Designing a minibinder against a DUF523 domain-containing protein

Target, a DUF523 domain-containing protein: MKQEKVLVSACLLGIRTRYDGSASVSQKVLKLCKTKCCIPVCPEQLAGFSTPRPPMEFRGGDAECVLKGCGKIVRVESGEDVTLKMLKGAKEALKLLEITGGVAFAILKERSPSCGVNKVYVDGEIVDGTGIFAYLLKKEGVKVYSEEELS

Starting minibinder: QNYDEVDILFAYDVETGKELVLVMEAFLSEEDGGIKYRLVLYSEEGLVDEEEPDYADFDSKEAIMEAFLEKNGVKPEDEDNQ

This is the structural model for those sequences.
Amino acid sequence: MKQEKVLVSACLLGIRTRYDGSASVSQKVLKLCKTKCCIPVCPEQLAGFSTPRPPMEFRGGDAECVLKGCGKIVRVESGEDVTLKMLKGAKEALKLLEITGGVAFAILKERSPSCGVNKVYVDGEIVDGTGIFAYLLKKEGVKVYSEEELS
Amino acid sequence: QNYDEVDILFAYDVETGKELVLVMEAFLSEEDGGIKYRLVLYSEEGLVDEEEPDYADFDSKEAIMEAFLEKNGVKPEDEDNQ
């Protein structure tokens, strides 16, 4: 019987939820999930974005800037503003905290505009920053790690 | 009481029916330690409005939200949690 609940970006478990229709399976995450109750989540799919979908990134700043009105999220190729839709997806994903009664921590896909923990793309460059869902989880007091922080 | 809480609320334009999202964040003012809110309103086209009211000027968090949404011609959506 597994004891601890962990939120995990679905693509790290081998579920094909990434923007290009691929997964980003992490063997370290799969091994950890043999002893933990891993709950898959993809905030971008919960937002109603397709899989595959055109890639998205931040403009002006990361999640903190978006929440403060000084940043936005766009589709890279078209420039379409998708900030509202991404915020809706992140809010849907946060419902998992209530439904599960809380989680011990989360493991999220680095560099993702929803899930990036320490690195995101802003204005075409990778920078230190946090994705929308990762930021909101941190504000809720959830410890958040990327797949790159597992050893 | 959670002064680091961030709320994301769905809203709609009363004239057009268009969807909007309100972000509300409570924080403590560095100047005097009083409670402030940061409100940011998004539409499908991007940022619509933003404001940082002082909690002390209102009766409640809900009064802050209502004043800001009314200024923008929008109403909050009912939550599907009846």
């Amino acid at each position: 019987m597994k004891q601890e609940k962990v939120l995990v970006s679905a693509c790290l478990l081998g579920i094909r939820t990434r923007y290009d229709g691929s997964a980003s399976v992490s063997q370290k995450v799969l091994k950890l999930c043999k002893t933990k109750c891993c709950i898959p989540v993809c905030p971008e799919q919960l937002a109603g974005f397709s899989t595959p979908r055109p890639p998205m990134e931040f403009r002006g700043g990361d999640a903190e800037c978006v929440l403060k009105g000084c940043g936005k999220i766009v589709r890279v190729e078209s420039g379409e503003d998708v900030t509202l839709k991404m915020l809706k997806g992140a809010k849907e994903a946060l419902k998992l905290l209530e439904i599960t009664g809380g989680v011990a921590f989360a493991i999220l896909k680095e560099r993702s505009p929803s899930c990036g923990v320490n690195k995101v793309y802003v204005d075409g460059e990778i920078v230190d920053g946090t994705g929308i869902f990762a930021y909101l989880l941190k504000k809720e007091g959830v410890k958040v790690y990327s797949e790159e922080e597992l050893s | 009481q959670n002064y680091d809480e961030v709320d994301i609320l769905f809203a709609y334009d009363v004239e057009t029916g268009k969807e909007l999202v309100l972000v509300m964040e409570a924080f403590l003012s560095e100047e005097d330690g009083g409670i402030k809110y940061r409100l940011v309103l998004y539409s499908e086209e991007g940022l619509v409005d933003e404001e940082e009211p002082d909690y002390a000027d209102f009766d409640s968090k809900e009064a802050i939200m209502e004043a800001f949404l009314e200024k923008n011609g929008v109403k909050p959506e009912d939550e599907d949690n009846q």

All structures and effects on binding here are computed, reflecting how a structure prediction model judges the interface, and none is measured.

1. The first design combines V23Q and R38G, and it is predicted to bind far more weakly than the start. Originally, binder V23 rests against target L67, while binder R38 lies along target K68 despite their shared positive charge. The edited binder cannot be placed reliably. A polar glutamine may suit the leucine poorly, and glycine may loosen the binder's third strand, but the two effects can't be separated. Both edits are dropped.

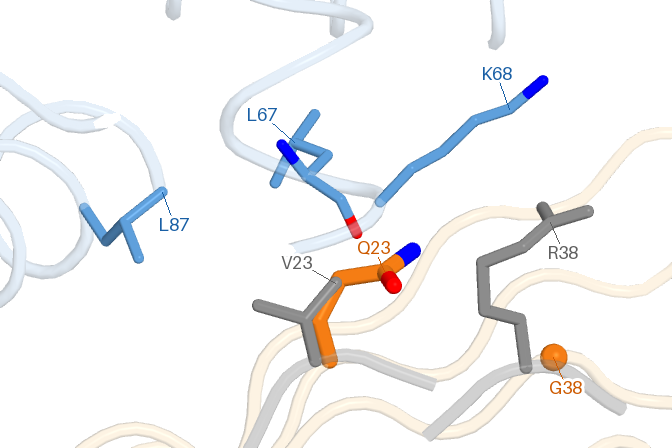
V23Q and R38G near target L67, K68 and L87, with old side chains in gray, new ones in orange and target residues in blue. Throughout, dashed lines are the polar contacts of just the one model drawn; the discussion ignores those that don't recur across predictions.

2. L20K, also made on the starting design, is expected to help. Position 20 is on the binder's second strand, and it only grazes target L84 as either leucine or lysine, so the contacts don't explain the gain. This becomes the best design so far, and K20 is carried forward.

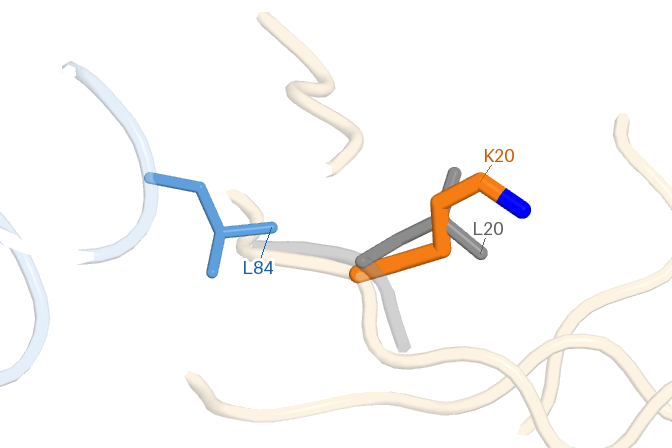
L20K shown with target L84.

3. With S43H, binding is predicted to be weaker than in the best design so far. This binder loop position makes only marginal contact with target L84, before and after. Elsewhere, binder Y42 loses its hydrogen bond to the backbone of target G71, and binder V6 comes away from target L136. The larger histidine may shift the loop and its neighbor Y42. S43 stays.

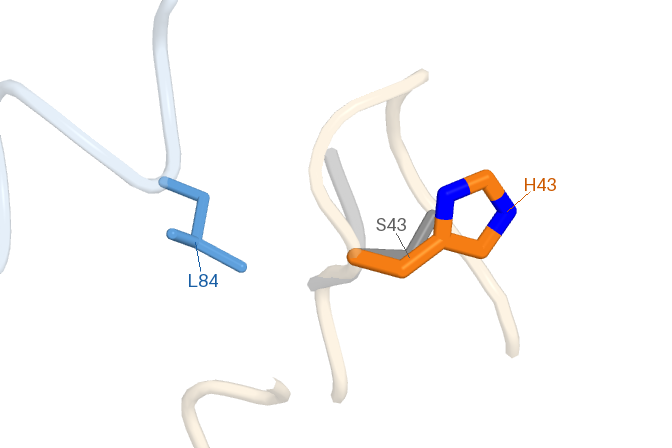
S43H shown with target L84.

4. Next is F10Y, which is predicted to tighten binding. F10, on the binder's first strand, lies against K88 and K91 in a target helix. Tyrosine keeps that contact and adds hydrogen bonds to the K88 backbone and to target E92, while binder E19 gains contact with target L84. The likely explanation is that the ring still covers the hydrocarbon stems of the lysines while the new hydroxyl finds polar partners. Y10 joins K20 in the best design so far.

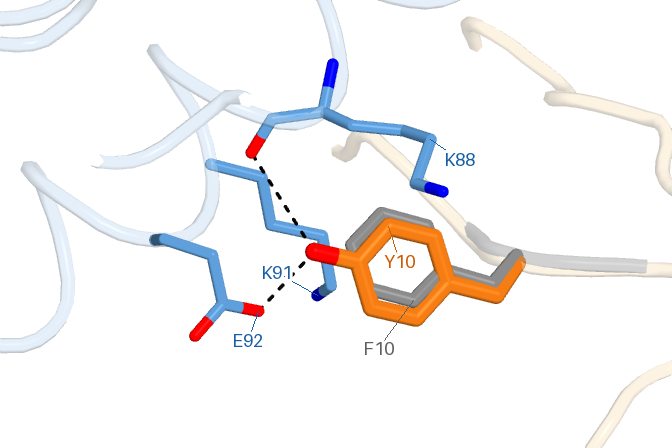
F10Y beside target K88, K91 and E92.

5. Making I8A and E45K together is expected to hurt badly. Binder I8, on the first strand, nestles against target K91 and L136 and makes a backbone hydrogen bond to K91. Binder E45 sits in a loop at the fringe of target D81. The pair of edits leaves no dependable model of the complex. Alanine removes most of a hydrophobic side chain, which is a plausible cause, but the charge reversal could matter too. Neither is kept.

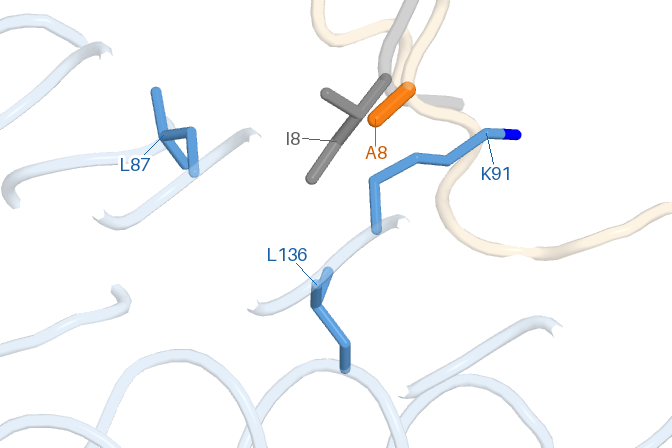
I8A with target L87, K91 and L136.

6. I8V alone gives a design predicted to bind more weakly. Valine retains the backbone hydrogen bond and still touches target K91 and L136, though binder V21 loses contact with target K88. Since valine is one carbon shorter than isoleucine, it probably fills this space less completely. The best design so far keeps I8.

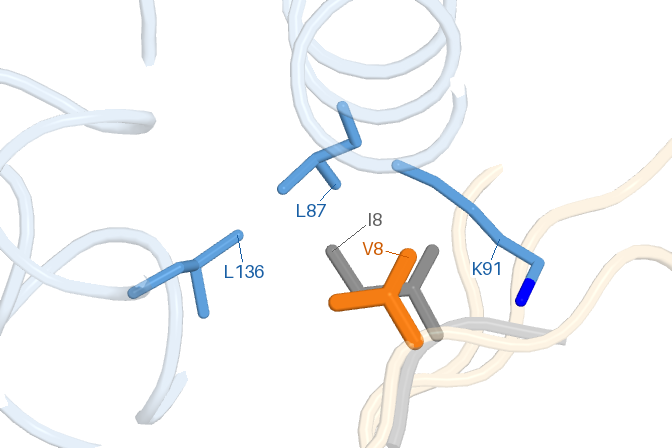
I8V with target L87, K91 and L136.

7. I8L leaves predicted binding about the same. Leucine preserves the interactions with target K91 and L136 and also reaches target L87. Binder Y42 picks up contact with target V66, while binder V21 separates from target K88. Leucine and isoleucine are equal in size, which suggests that hydrophobic bulk matters more here than where the side chain branches. With no advantage, the edit is set aside.

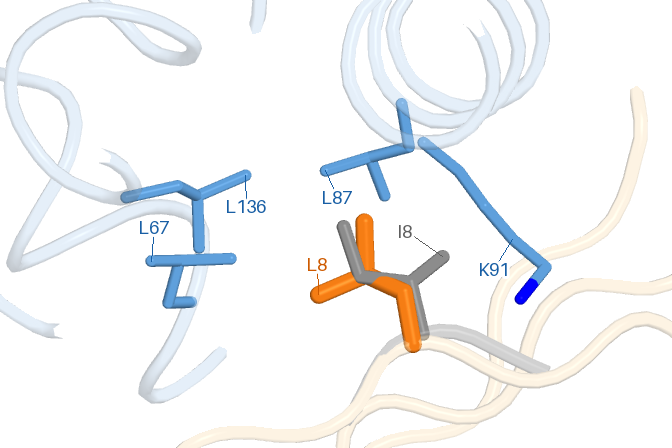
I8L among target L67, L87, K91 and L136.

8. The design carrying E25S and E50V is expected to bind more tightly. Binder E25, on the second strand, forms a salt bridge with target K139, whereas serine has no lasting contact with the target. Position 50, on the fourth strand, only skims target K68 and G69 with either side chain. The contacts don't account for the gain, and neither edit can take the credit alone, but that salt bridge appears dispensable. The best design so far now holds Y10, K20, S25 and V50.

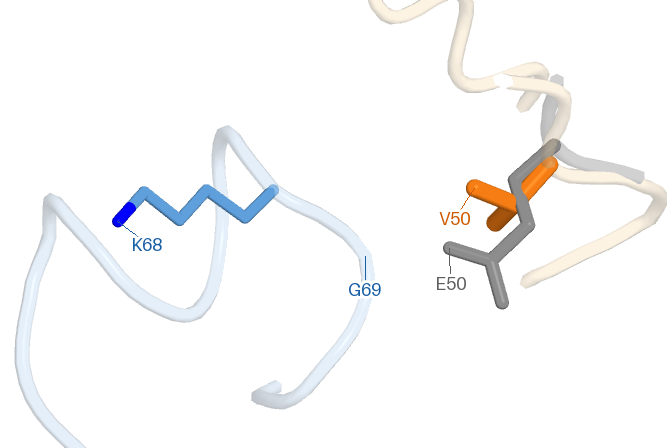
E50V near target K68 and G69.

9. I8L is tried on this updated background and is again predicted to make little difference. As before, leucine adds target L87 to the contacts with K91 and L136 and keeps the backbone hydrogen bond, while binder V21 loses target K88. The gain and loss may roughly cancel. Isoleucine remains.

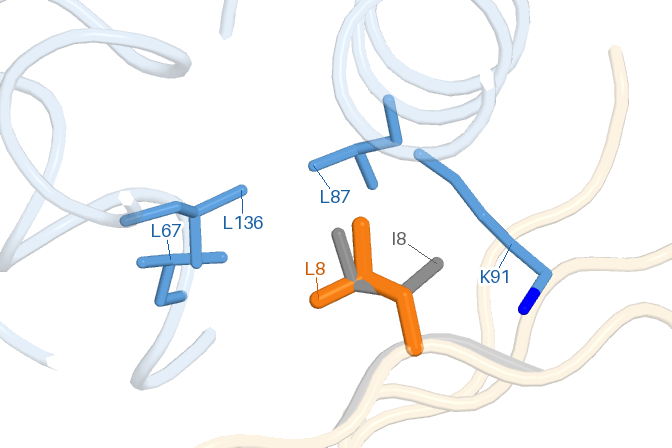
I8L on the updated binder, with target L67, L87, K91 and L136.

10. For I8T, the prediction is much weaker binding. Threonine keeps the backbone hydrogen bond to target K91 and even adds another bond to it, but gives up the close fit against K91 and L136. Binder V6 also leaves target L136, binder E19 leaves target L84, and the charges of binder R38 and target K68 move apart. An extra hydrogen bond seems a poor trade for nonpolar contact at this spot, and the edit is discarded.

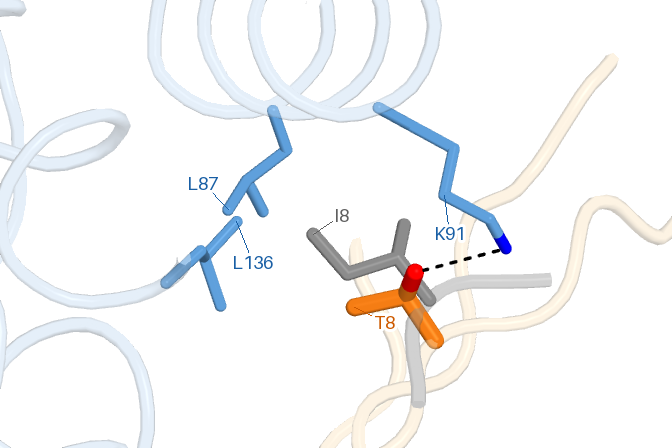
I8T with target L87, K91 and L136.

11. D59G is expected to neither help nor hurt. It lies in a binder loop, and neither aspartate nor glycine engages the target consistently. Removing a charge and adding flexibility away from the interface appears to be tolerated. The best design so far is unchanged.

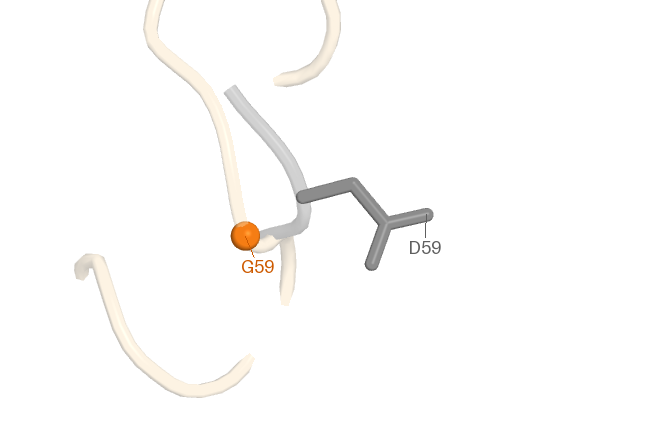
D59G, with no target residue near enough to draw.

12. The Y42M design is predicted to bind far more weakly. Y42, on the binder's third strand, hydrogen bonds to the backbone of target V66 and G71 and leans on target T83 and L87. Methionine keeps only the L87 contact. Binder E19 also loses target L84, and binder E79 loses a salt bridge to target K91. A flexible hydrophobic chain apparently can't replace a rigid ring that holds a hydroxyl against the target's backbone. Y42 is retained.

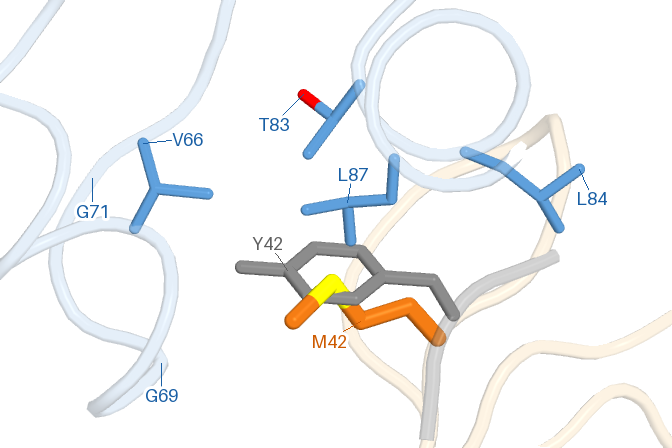
Y42M surrounded by target V66, G69, G71, T83, L84 and L87.

13. Pairing I35P with E45K is expected to hurt a great deal. Binder I35 makes no persistent target contact and E45 only brushes target D81, yet the edited design has no trustworthy placement on the target. Proline lacks a backbone NH and could disrupt the third strand, where I35 sits. However, E45K also appears in design 5, which has a similar outcome, so either edit could be responsible. Both are left behind.

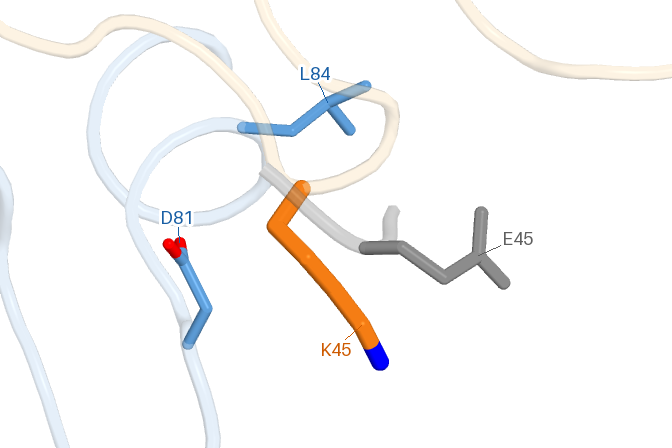
E45K near target D81 and L84, with the variant laid onto the earlier design's pose.

14. Predicted binding is essentially unchanged by E70K. The residue belongs to the binder's helix and forms no regular contact with the target in either version, which probably explains why even a charge reversal has so little effect. The best design so far keeps E70.

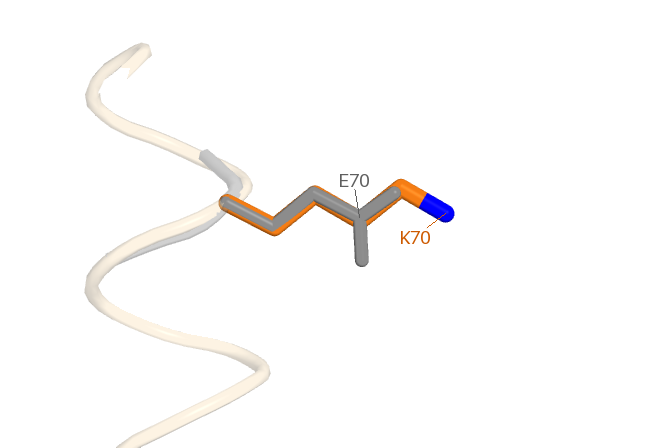
E70K, with no target residue close enough to show.

15. D78P also comes out about level in predicted binding. This binder loop position has no stable contact with the target, but the neighboring E79 loses its salt bridge to target K91. Binder R38 gains a hydrogen bond to the backbone of target K68, and their positive charges are no longer close. These shifts may offset each other or simply matter little. The edit is not adopted.

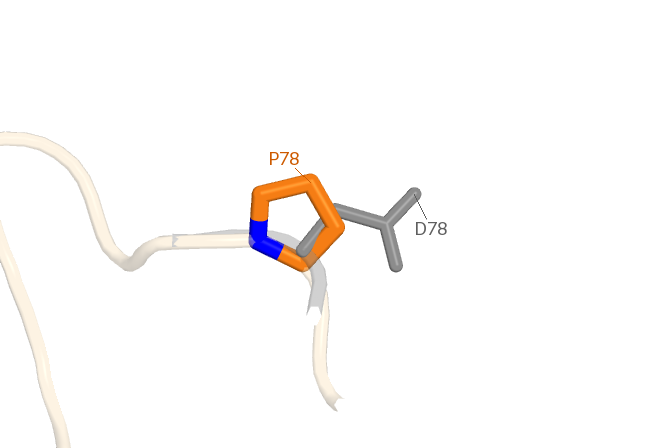
D78P, with no target residue within drawing range.

16. I8Q is predicted to weaken binding sharply. Glutamine holds none of isoleucine's contacts with target K91 and L136, not even the backbone hydrogen bond. Binder E19 and V21 lose contact with target L84 and K88, respectively, while binder R38 trades its closeness to the charge of target K68 for a bond to that residue's backbone. Together with the valine, leucine and threonine results, this suggests that position 8 needs both bulk and nonpolar character. I8 stays.

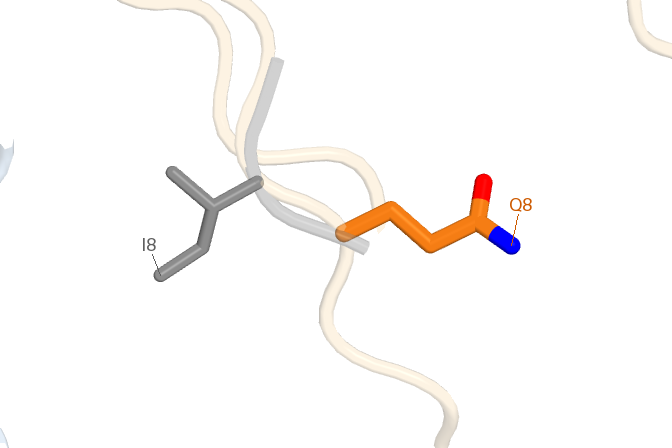
I8Q, with the old binder laid onto the new pose and no target residue close enough to draw.

17. R38S and S43V together are expected to hurt considerably. Serine removes the positive charge beside target K68, but it is too short to do more than graze the lysine that R38 lay along. Binder V43, like S43, hardly meets target L84, and binder Y42 loses its hydrogen bond to target G71, as it does with S43H. Lost contact at 38, a disturbed loop at 43, or both could be to blame. Neither edit goes forward.

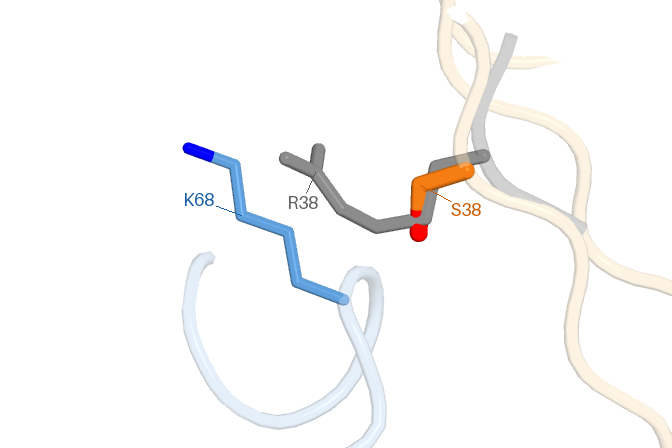
R38S next to target K68.

18. With Y42S, much weaker binding is predicted. Serine is only in glancing contact with target L84 and L87. Tyrosine's hydrogen bonds to the V66 and G71 backbone are gone, as is its snug fit against T83 and L87, and binder E19 loses target L84. Methionine offers bulk without a hydroxyl and serine a hydroxyl without reach, so the site seems to need both. The edit is rejected.

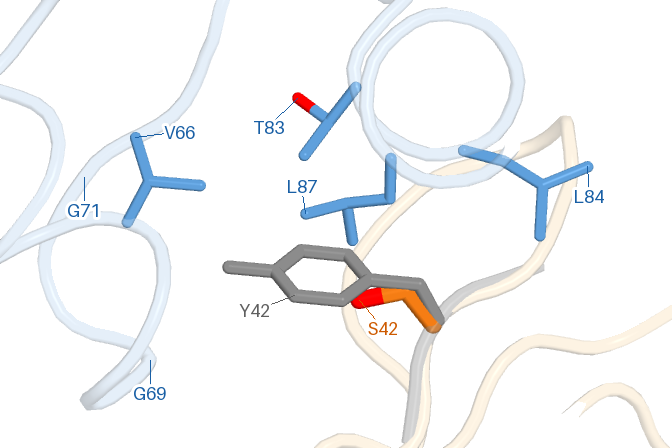
Y42S surrounded by target V66, G69, G71, T83, L84 and L87.

19. L47N is expected to hurt binding heavily. L47, in a binder loop, sits against target G69, while asparagine leaves that spot and only brushes target D81. Binder Y42 loses its hydrogen bond to target G71. Binder R38 again bonds to the K68 backbone and moves away from its charge. Glycine leaves the target's backbone exposed, and leucine may cover it in a way that also steadies Y42. L47 is kept.

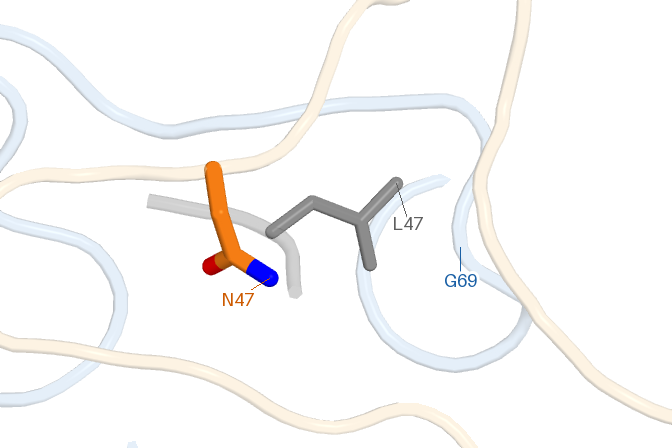
L47N beside target G69.

The best design overall is design 8, which carries F10Y, L20K, E25S and E50V. It is predicted to bind far more tightly than the start, and its interface is modelled with confidence.

Final sequence: QNYDEVDILYAYDVETGKEKVLVMSAFLSEEDGGIKYRLVLYSEEGLVDVEEPDYADFDSKEAIMEAFLEKNGVKPEDEDNQ

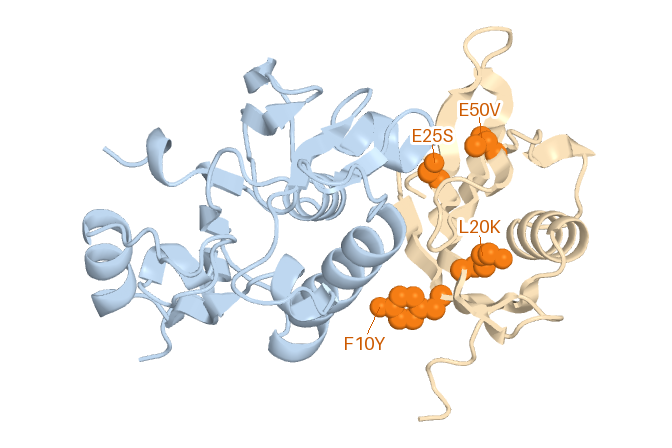
The whole final complex, with the target in pale blue, the binder in pale orange and the side chains that differ from the start as orange spheres.

For this target, the predictions favor a binder whose strands lay nonpolar side chains across target L67, L84, L87, L136 and the stems of the nearby lysines. Binder position 8 does best with isoleucine or leucine against target K91 and L136. Position 42 favors tyrosine, which reaches the backbone of target V66 and G71, and position 10 favors tyrosine over phenylalanine, probably for its bonds to target K88 and E92. Leucine at 47 is preferred to asparagine over target G69.

Binder V6, V21, V23 and V40 complete the nonpolar surface, and D4, E19 and E79 form salt bridges to target K139, K88 and K91, respectively, though none of these is edited on its own. K20 and the S25 and V50 pair are favored for reasons the contacts don't reveal, while positions 59, 70 and 78 tolerate the edits tried.

The predictions argue against smaller or polar side chains at 8, replacing Y42, a polar residue at 47, and larger residues in place of S43. They also suggest caution with shortening R38, despite its like-charged neighbor on the target, and with V23Q, I35P and E45K, although each of these is seen only alongside another edit.